Editing a nanobody against Hypoxic response protein 1

The target was archaeal Hypoxic response protein 1: MSKVRGHMTSVVITVDENATVKQACQMMNEEGVSGLFVTSESGETGVFTDTDLLLLLSRGKPTDTKLKEVMSRDIFYVSPEASIKEAAEFIKANGVSRLFVSNNNSSGEKPEGIISVTDLIRALRDRLNFK

The starting nanobody was: QVQLVESGGGSVQAGGSLRLSCAASGNLSDFYAMGWFRQGPGKEREGVASIRIRDGNTYYTDSVKGRFTISQDNAKNTIYLQMNSLKPEDTAMYFCAGVSSAFYPRNRFFAAMYWGRGTQVTVSS

Modelled complex:
Amino acid sequence: MSKVRGHMTSVVITVDENATVKQACQMMNEEGVSGLFVTSESGETGVFTDTDLLLLLSRGKPTDTKLKEVMSRDIFYVSPEASIKEAAEFIKANGVSRLFVSNNNSSGEKPEGIISVTDLIRALRDRLNFK
Amino acid sequence: QVQLVESGGGSVQAGGSLRLSCAASGNLSDFYAMGWFRQGPGKEREGVASIRIRDGNTYYTDSVKGRFTISQDNAKNTIYLQMNSLKPEDTAMYFCAGVSSAFYPRNRFFAAMYWGRGTQVTVSS
């Protein structure tokens, strides 16, 4: 019943690795998202999130820093058919805050969605309230 | 609830052999991959051997190639690590690990979501 596809954010906003932190912040604000999928022509991928932004600011790095210098390269993919429980177990085991959602394991492809700890908390709270 | 239970650890002299077992509480087909990781004294945990459950493909860290063999028995929902020609450098806590078939790891030694509690292997000179 509670599957990843029912709780994920289906719109994945992408940004080039040579974009600046300032540009990424503007895009996250304009699109209403807490993270961006970072791409390159070489096929390398990453993620830049509001948590990454907080860390960068706490270290005093300039906002014209390029994303490829500060992005997280640990990207993990889960099936949209996976249970919320499986997603939560993986997040807990690996200390990550989100998973990218894909129907296949092709490297470098834009994911179908993102599921975050916040999304999982909402999914679990909804189940508890219906009991 | 997925549980992984290791057995077969112990103490042996250099040159000896041990066979580790890891019993899964469910079907092995529920995993994309399973494997063995180890952590020696004062060292970081490292991958030792892994097996992709669907097709049986195996990977080994360089220091154990030719000496260690990972295998699976789907009927018993168990994977094994046969460790031959053991060296004192193999002394470590050995952990069984797995990742659900719902995930798509890209690396030889996958990011695991299930871990056993570990079994100690001690190789004396």

The site comprised a target strand running through Phe76, Tyr77 and Val78, its neighbouring loops, and a helix bearing Glu86, Glu89, Phe90 and Asn94. The nanobody met it with its third complementarity-determining loop (CDR3). Numbering is sequential along each chain and follows no antibody scheme. All structures and binding outcomes were computer predictions, and none was measured. Each candidate was built on the running best, initially the starting design, and its edits were kept only if it replaced that design.

The first candidate carried Tyr104Arg. The binder's Tyr104 formed a backbone hydrogen bond with target Tyr77 and lay against Tyr77, Ser79 and Asn104. The edit was predicted to be detrimental to binding. No reliable pose emerged, perhaps because a flexible, charged chain could not replace the flat ring against the strand.

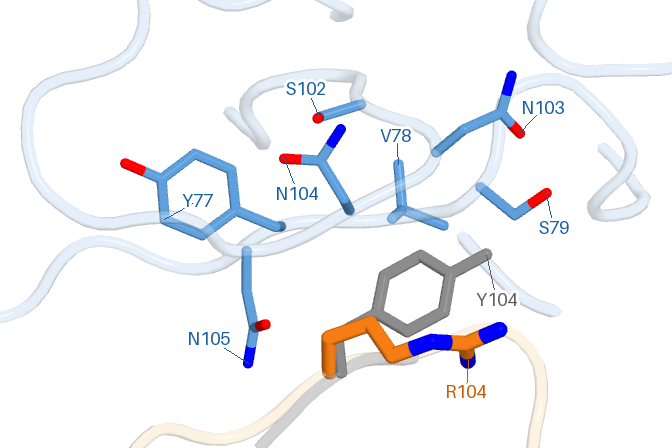
Tyr104Arg near target Tyr77, Ser79 and Asn104, with the old side chain in gray, the new in orange and target residues in blue. The close-ups each come from a single predicted structure, whose polar contacts are dashed; the discussion ignores those that don't recur across predictions.

Pro105Leu altered a binder residue with no persistent target contact. This variant was predicted to bind less favorably than the running best. Its placement was uncertain, and the contacts did not explain the loss.

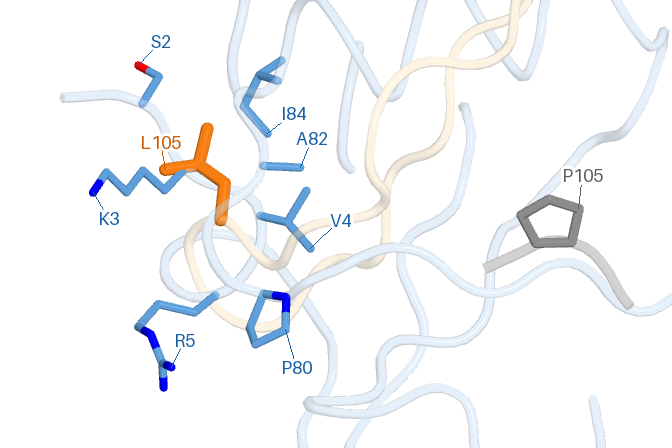
Pro105Leu, overlaid on the earlier pose, with target Val4, Pro80 and Ala82.

Ser100Thr/Ala112Phe changed two small binder residues: Ser100 hydrogen-bonded to target Glu86, and the Ala112 backbone to target Asn94. The modelled interface was much less stable, with no dependable pose. Either the added methyl group or the large ring may have crowded the helix, but their effects could not be separated.

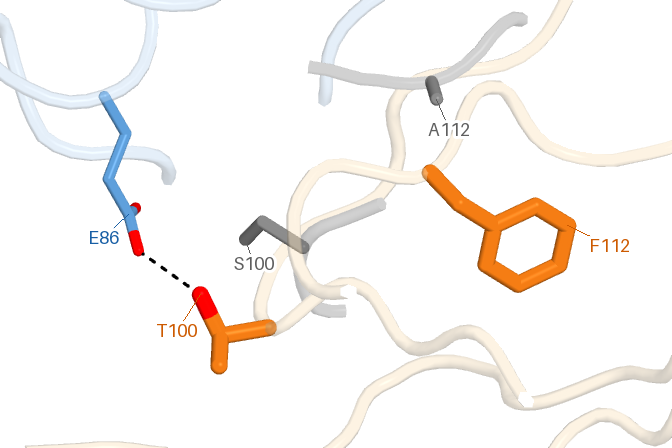
Ser100Thr/Ala112Phe, with target Glu86.

Met113Ile replaced a binder side chain resting on Glu86, Glu89 and Phe90 of the target helix. Predicted affinity fell sharply, and the complex was left unresolved. Isoleucine is also hydrophobic, but it is shorter and branches near the backbone, so it probably could not follow the helix surface as methionine did.

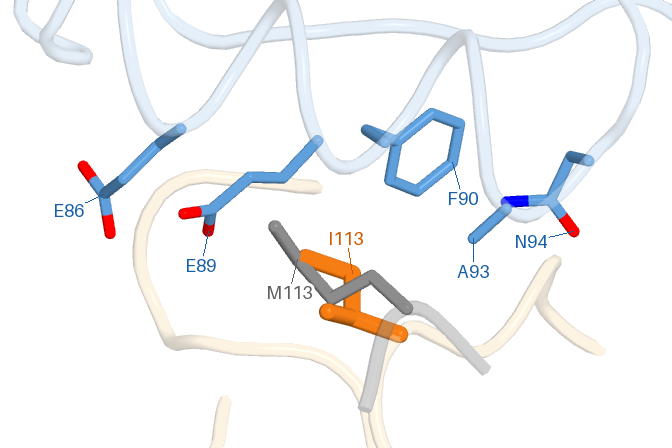
Met113Ile beside target Glu86, Glu89 and Phe90.

Arg106Lys exchanged one positive residue for another where the binder's arginine leaned on target Tyr77. The edit was predicted to benefit binding, and this candidate became the running best. Lys106 formed a hydrogen bond with target Thr45, while the binder's Tyr104 gained one to the backbone of target Asn103. The slimmer side chain may have let this part of the loop settle more closely.

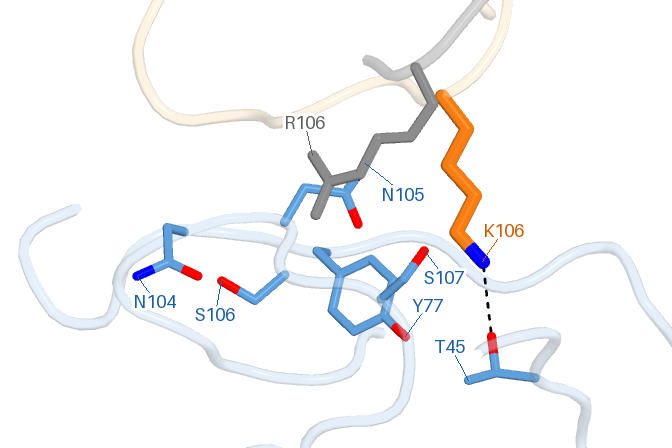
Arg106Lys near target Thr45 and Tyr77.

In Phe103Leu/Ala111Thr, the binder's original Phe103 sat among target Val78, Glu86, Phe90 and Leu99, and Ala111 touched target Phe76 and Phe90. The variant was computed to bind far less favorably than the running best and had no well-defined position. A smaller residue in the hydrophobic hollow and a polar one against the aromatic rings were both plausible causes, though neither was isolated.

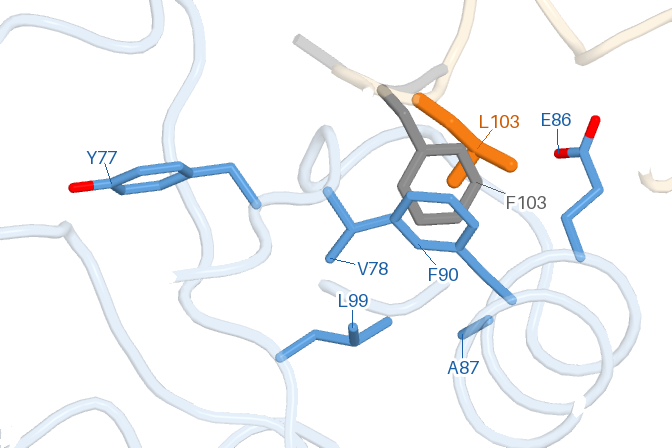
Phe103Leu near target Val78, Glu86, Phe90 and Leu99.

Tyr104Arg was then tested alongside Lys106. Here the tyrosine retained its earlier contacts and also reached target Asn103 and Asn105. The interface was predicted to be much less stable, and the binder could not be placed with confidence. Arginine presumably lacked the shape to supply both the ring's packing and the hydrogen bond to Asn103.

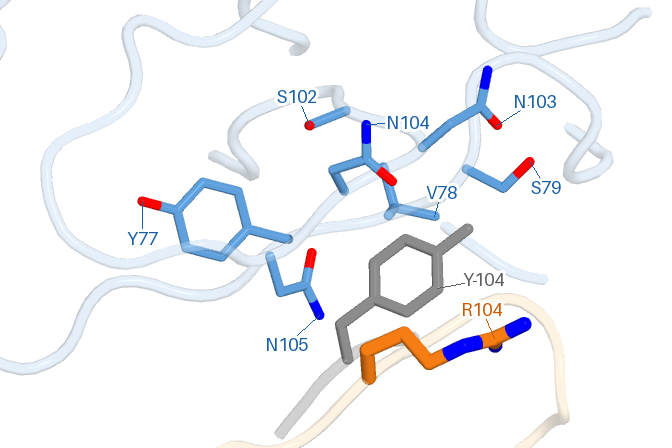
Tyr104Arg with target Tyr77, Ser79 and Asn103 to Asn105.

Ser100Val removed the binder hydroxyl at the position that hydrogen-bonded to target Glu86. Computed affinity was much lower, and no trustworthy pose was found. Valine offers a carboxylate no side-chain donor. Because it shares a branched shape with the threonine tried earlier, crowding may also have contributed.

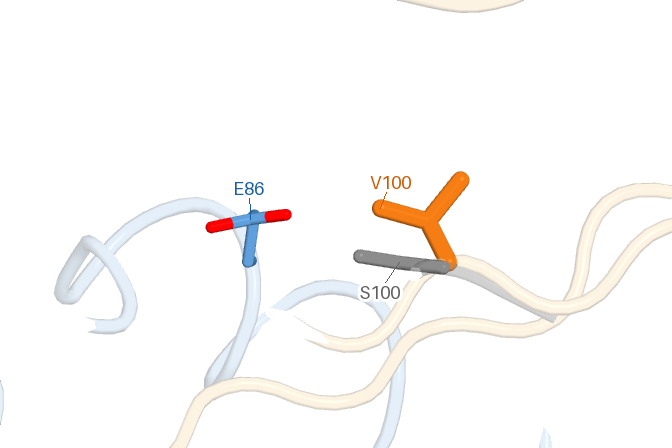
Ser100Val, overlaid on the earlier pose, with target Glu86.

Tyr104Ser kept a hydroxyl but removed the ring that lay along target Tyr77, Ser79 and the asparagine loop. The edit was predicted to be strongly detrimental, leaving the binding geometry uncertain. Serine was probably too short to cover this surface or reach Asn103.

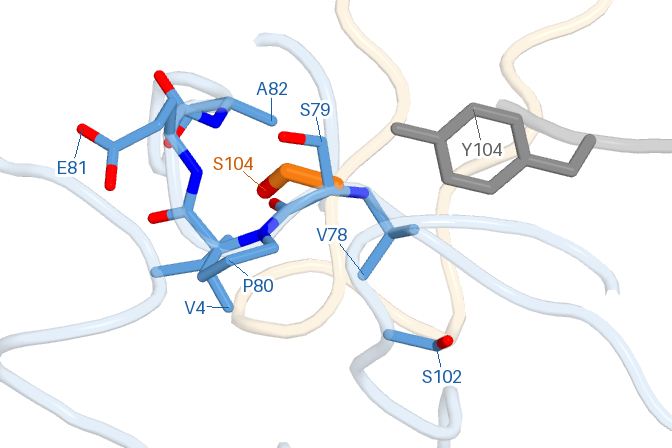
Tyr104Ser, overlaid on the earlier pose, with target Val78, Ser79 and Pro80.

Lys106Trp put a large aromatic group in place of the lysine that hydrogen-bonded to target Thr45. The variant was predicted to bind much less favorably and adopted no convincing pose. Both arginine and lysine had been accommodated, suggesting that the position suited a long, flexible, positive side chain.

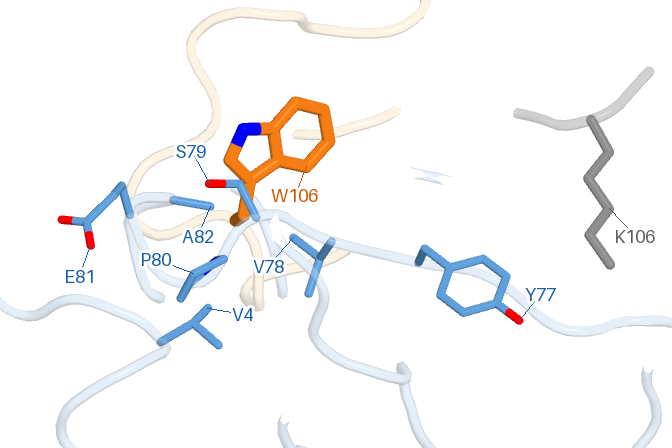
Lys106Trp, overlaid on the earlier pose, with target Tyr77, Val78 and Ser79.

Met113Asn shortened the binder residue lying across target Glu86, Glu89 and Phe90 and made it polar. The modelled interface was far less stable, and its contacts could not be assigned. Together with the isoleucine result, this suggested a need for both length and nonpolar surface.

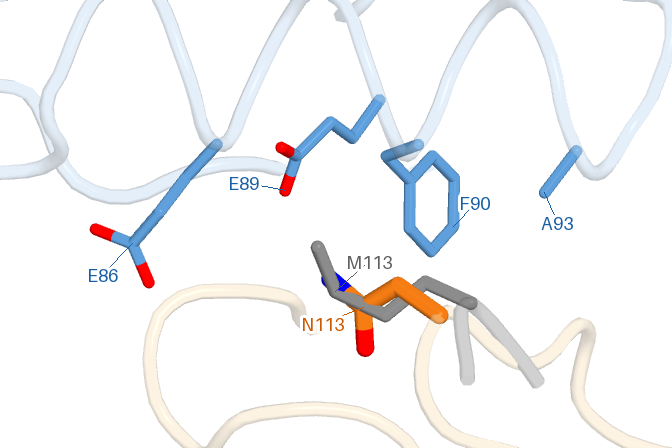
Met113Asn beside target Glu86, Glu89 and Phe90.

Ala102Gln/Tyr104Gln changed binder residues whose backbones paired with target Ser79 and Tyr77, respectively. Ala102 also touched target Ala82, while the Tyr104 ring extended toward the asparagine loop. Predicted affinity dropped steeply, with no clear bound arrangement. Loss of the tyrosine could have sufficed, given the other edits at 104, so the effect of Ala102Gln remained unknown.

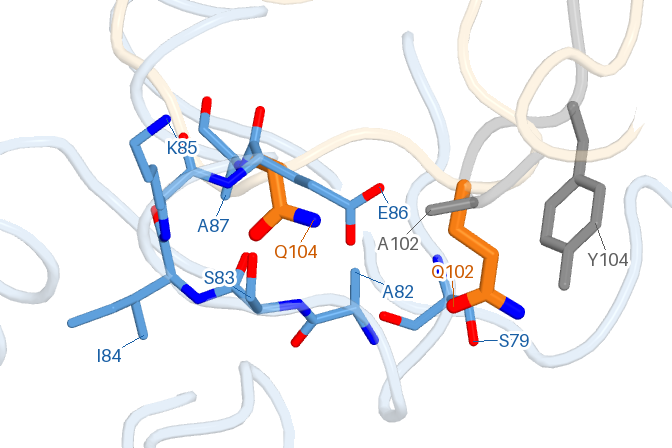
Ala102Gln/Tyr104Gln, overlaid on the earlier pose, with target Ser79, Ala82 and Glu86.

Phe103Tyr added a hydroxyl to the binder ring nestled among target Val78, Glu86, Phe90 and Leu99. The edit was predicted to harm binding severely, and no reliable pose remained. The largely nonpolar hollow probably offered the hydroxyl neither room nor a hydrogen-bonding partner.

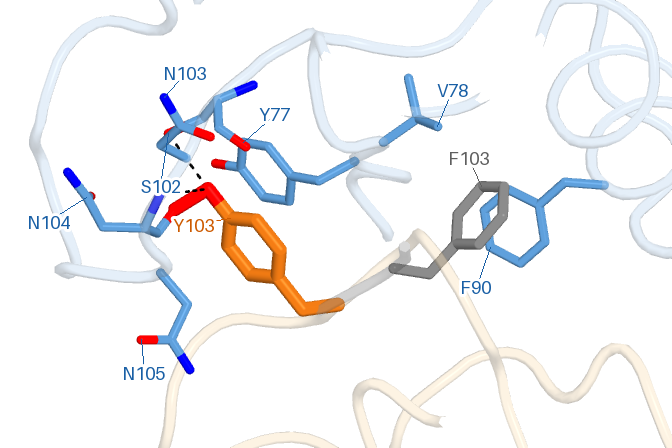
Phe103Tyr with target Tyr77, Val78 and Phe90.

Tyr114Lys replaced the binder tyrosine that hydrogen-bonded to target Glu89. The variant was computed to bind far less favorably, and its orientation was undetermined. Although lysine could in principle pair with glutamate, the aromatic ring may have mattered more, perhaps by supporting the base of CDR3.

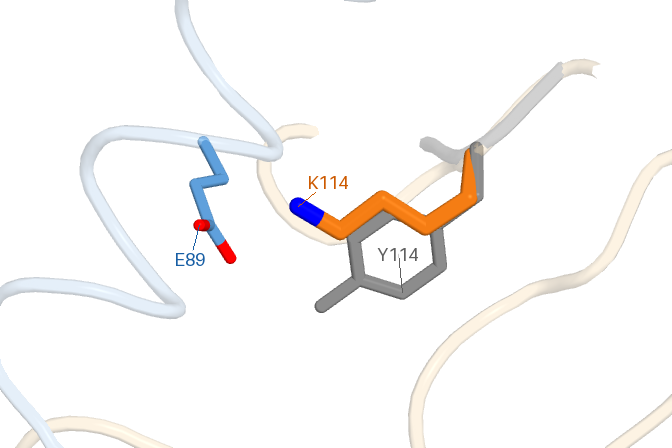
Tyr114Lys, overlaid on the earlier pose, with target Glu89.

Lys106Gly removed the side chain that reached target Thr45. The interface was predicted to be much less stable, and the model gave no firm placement. Glycine gave up the length and charge common to lysine and arginine, and may also have loosened the loop.

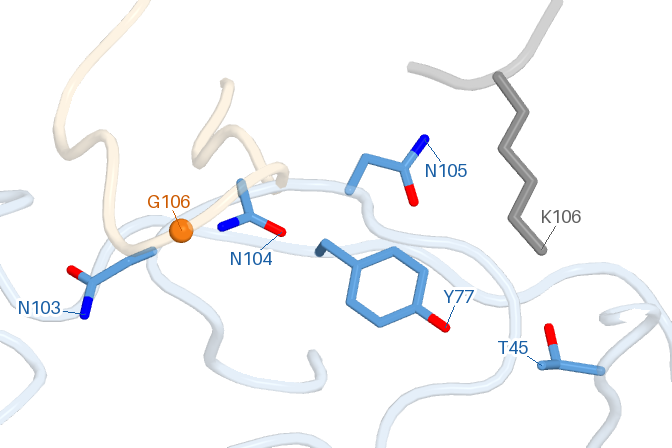
Lys106Gly, overlaid on the earlier pose, with target Thr45 and Tyr77.

Pro105Leu/Tyr114Trp combined edits at the binder proline, which lacked a lasting contact, and the tyrosine bonded to target Glu89. Predicted affinity was higher, and both edits entered the running best. Leu105 lay against target Phe76 and Phe90, whereas Trp114 only grazed Glu89. The binder's Lys106 gained packing and a backbone hydrogen bond with target Ile75, and Phe103 reached target Ala87. Meanwhile, Ala102 lost contact with target Ala82, Phe103 with Leu99, and Tyr104 with Ser79.

Covering the aromatic patch and extending the backbone pairing plausibly outweighed those losses. However, Pro105Leu alone had been unfavorable in the starting design, so any benefit from it may have depended on Lys106, Trp114 or both. Neither edit could be credited separately.

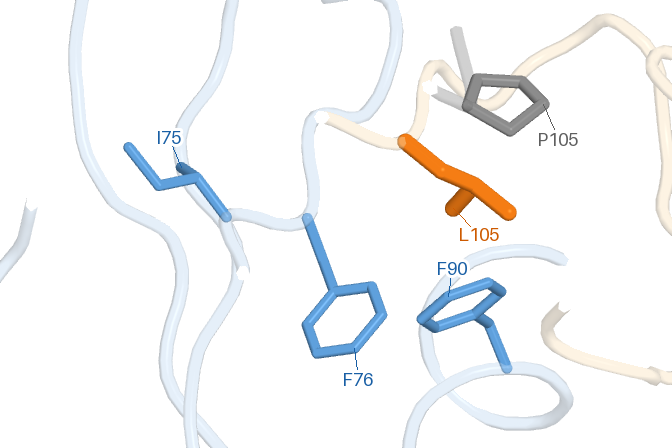
Pro105Leu with target Ile75, Phe76 and Phe90.

Ala112Pro altered the binder residue whose backbone hydrogen-bonded to target Asn94. The edit was predicted to favor binding and was carried forward. Pro112 kept the same bond, so new contacts did not explain the gain. Proline restricts backbone rotation and may have held the loop in a suitable shape.

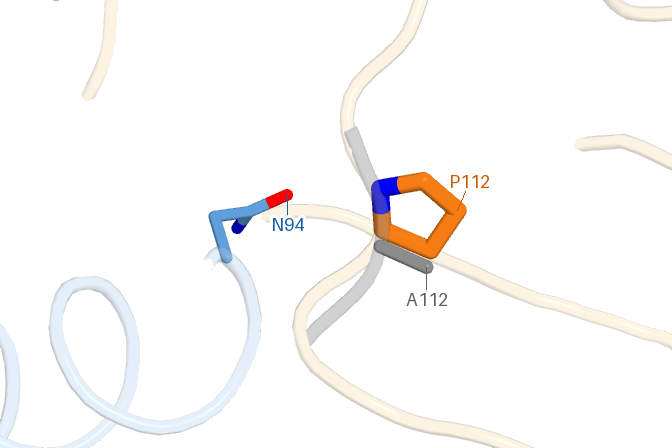
Ala112Pro beside target Asn94.

Arg108Tyr replaced a binder arginine that, in the running best, formed a salt bridge with target Asp74 and rested against Asp74 and Phe76. The variant was predicted to bind much less favorably, and it lacked a credible pose. Tyrosine might have packed beside Phe76, but could not supply the positive charge that probably anchored the loop to Asp74.

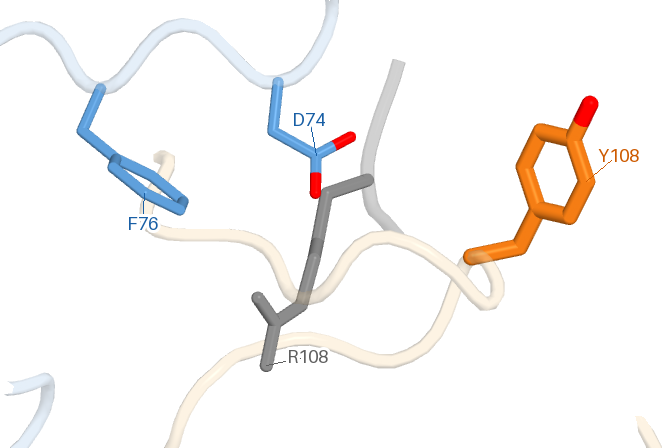
Arg108Tyr, overlaid on the earlier pose, with target Asp74 and Phe76.

The best design overall carried Pro105Leu/Arg106Lys/Ala112Pro/Tyr114Trp. It was predicted to bind far better than the starting nanobody, although confidence in its interface was only moderate. Its sequence was: QVQLVESGGGSVQAGGSLRLSCAASGNLSDFYAMGWFRQGPGKEREGVASIRIRDGNTYYTDSVKGRFTISQDNAKNTIYLQMNSLKPEDTAMYFCAGVSSAFYLKNRFFAPMWWGRGTQVTVSS

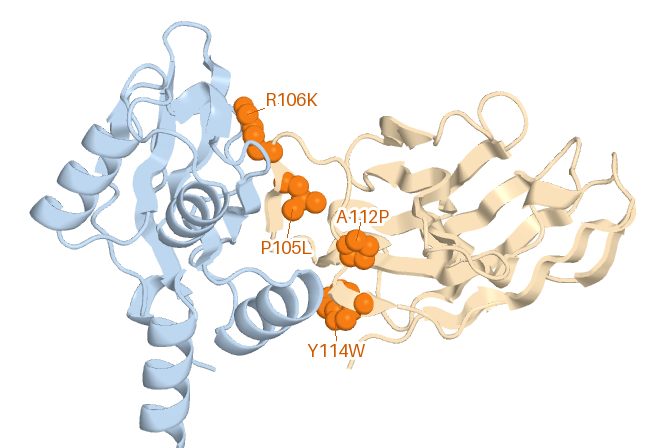
The final complex, with the target in pale blue, the binder in pale orange and the side chains that differ from the start as orange spheres.

Taken together, the predictions favored a loop that paired its backbone with the target strand and covered the adjacent hydrophobic surface. In the final model, binder residues 102, 104 and 106 bonded to the backbones of target Ser79, Tyr77 and Ile75, and Asn107 to that of Arg73. Target Phe90 was surrounded by the binder's Val99, Phe103, Leu105, Ala111 and Met113. The preferred side chains were an unsubstituted phenyl ring at 103, tyrosine at 104 and a long, unbranched, nonpolar chain at 113. Around these, the predictions favored a small hydrogen-bond donor at 100 for Glu86, a positive charge at 108 for Asp74, and proline at 112 beside Asn94.

Lysine was preferred at 106, although its bond to Thr45 did not persist in the final model. Leucine at 105 and tryptophan at 114 were supported only together and in the presence of that lysine. The predictions weighed against branching at 100 or 113, added polarity at 103 or 113, removal of the ring at 104 or 114, and loss of the long, positive side chains at 106 and 108.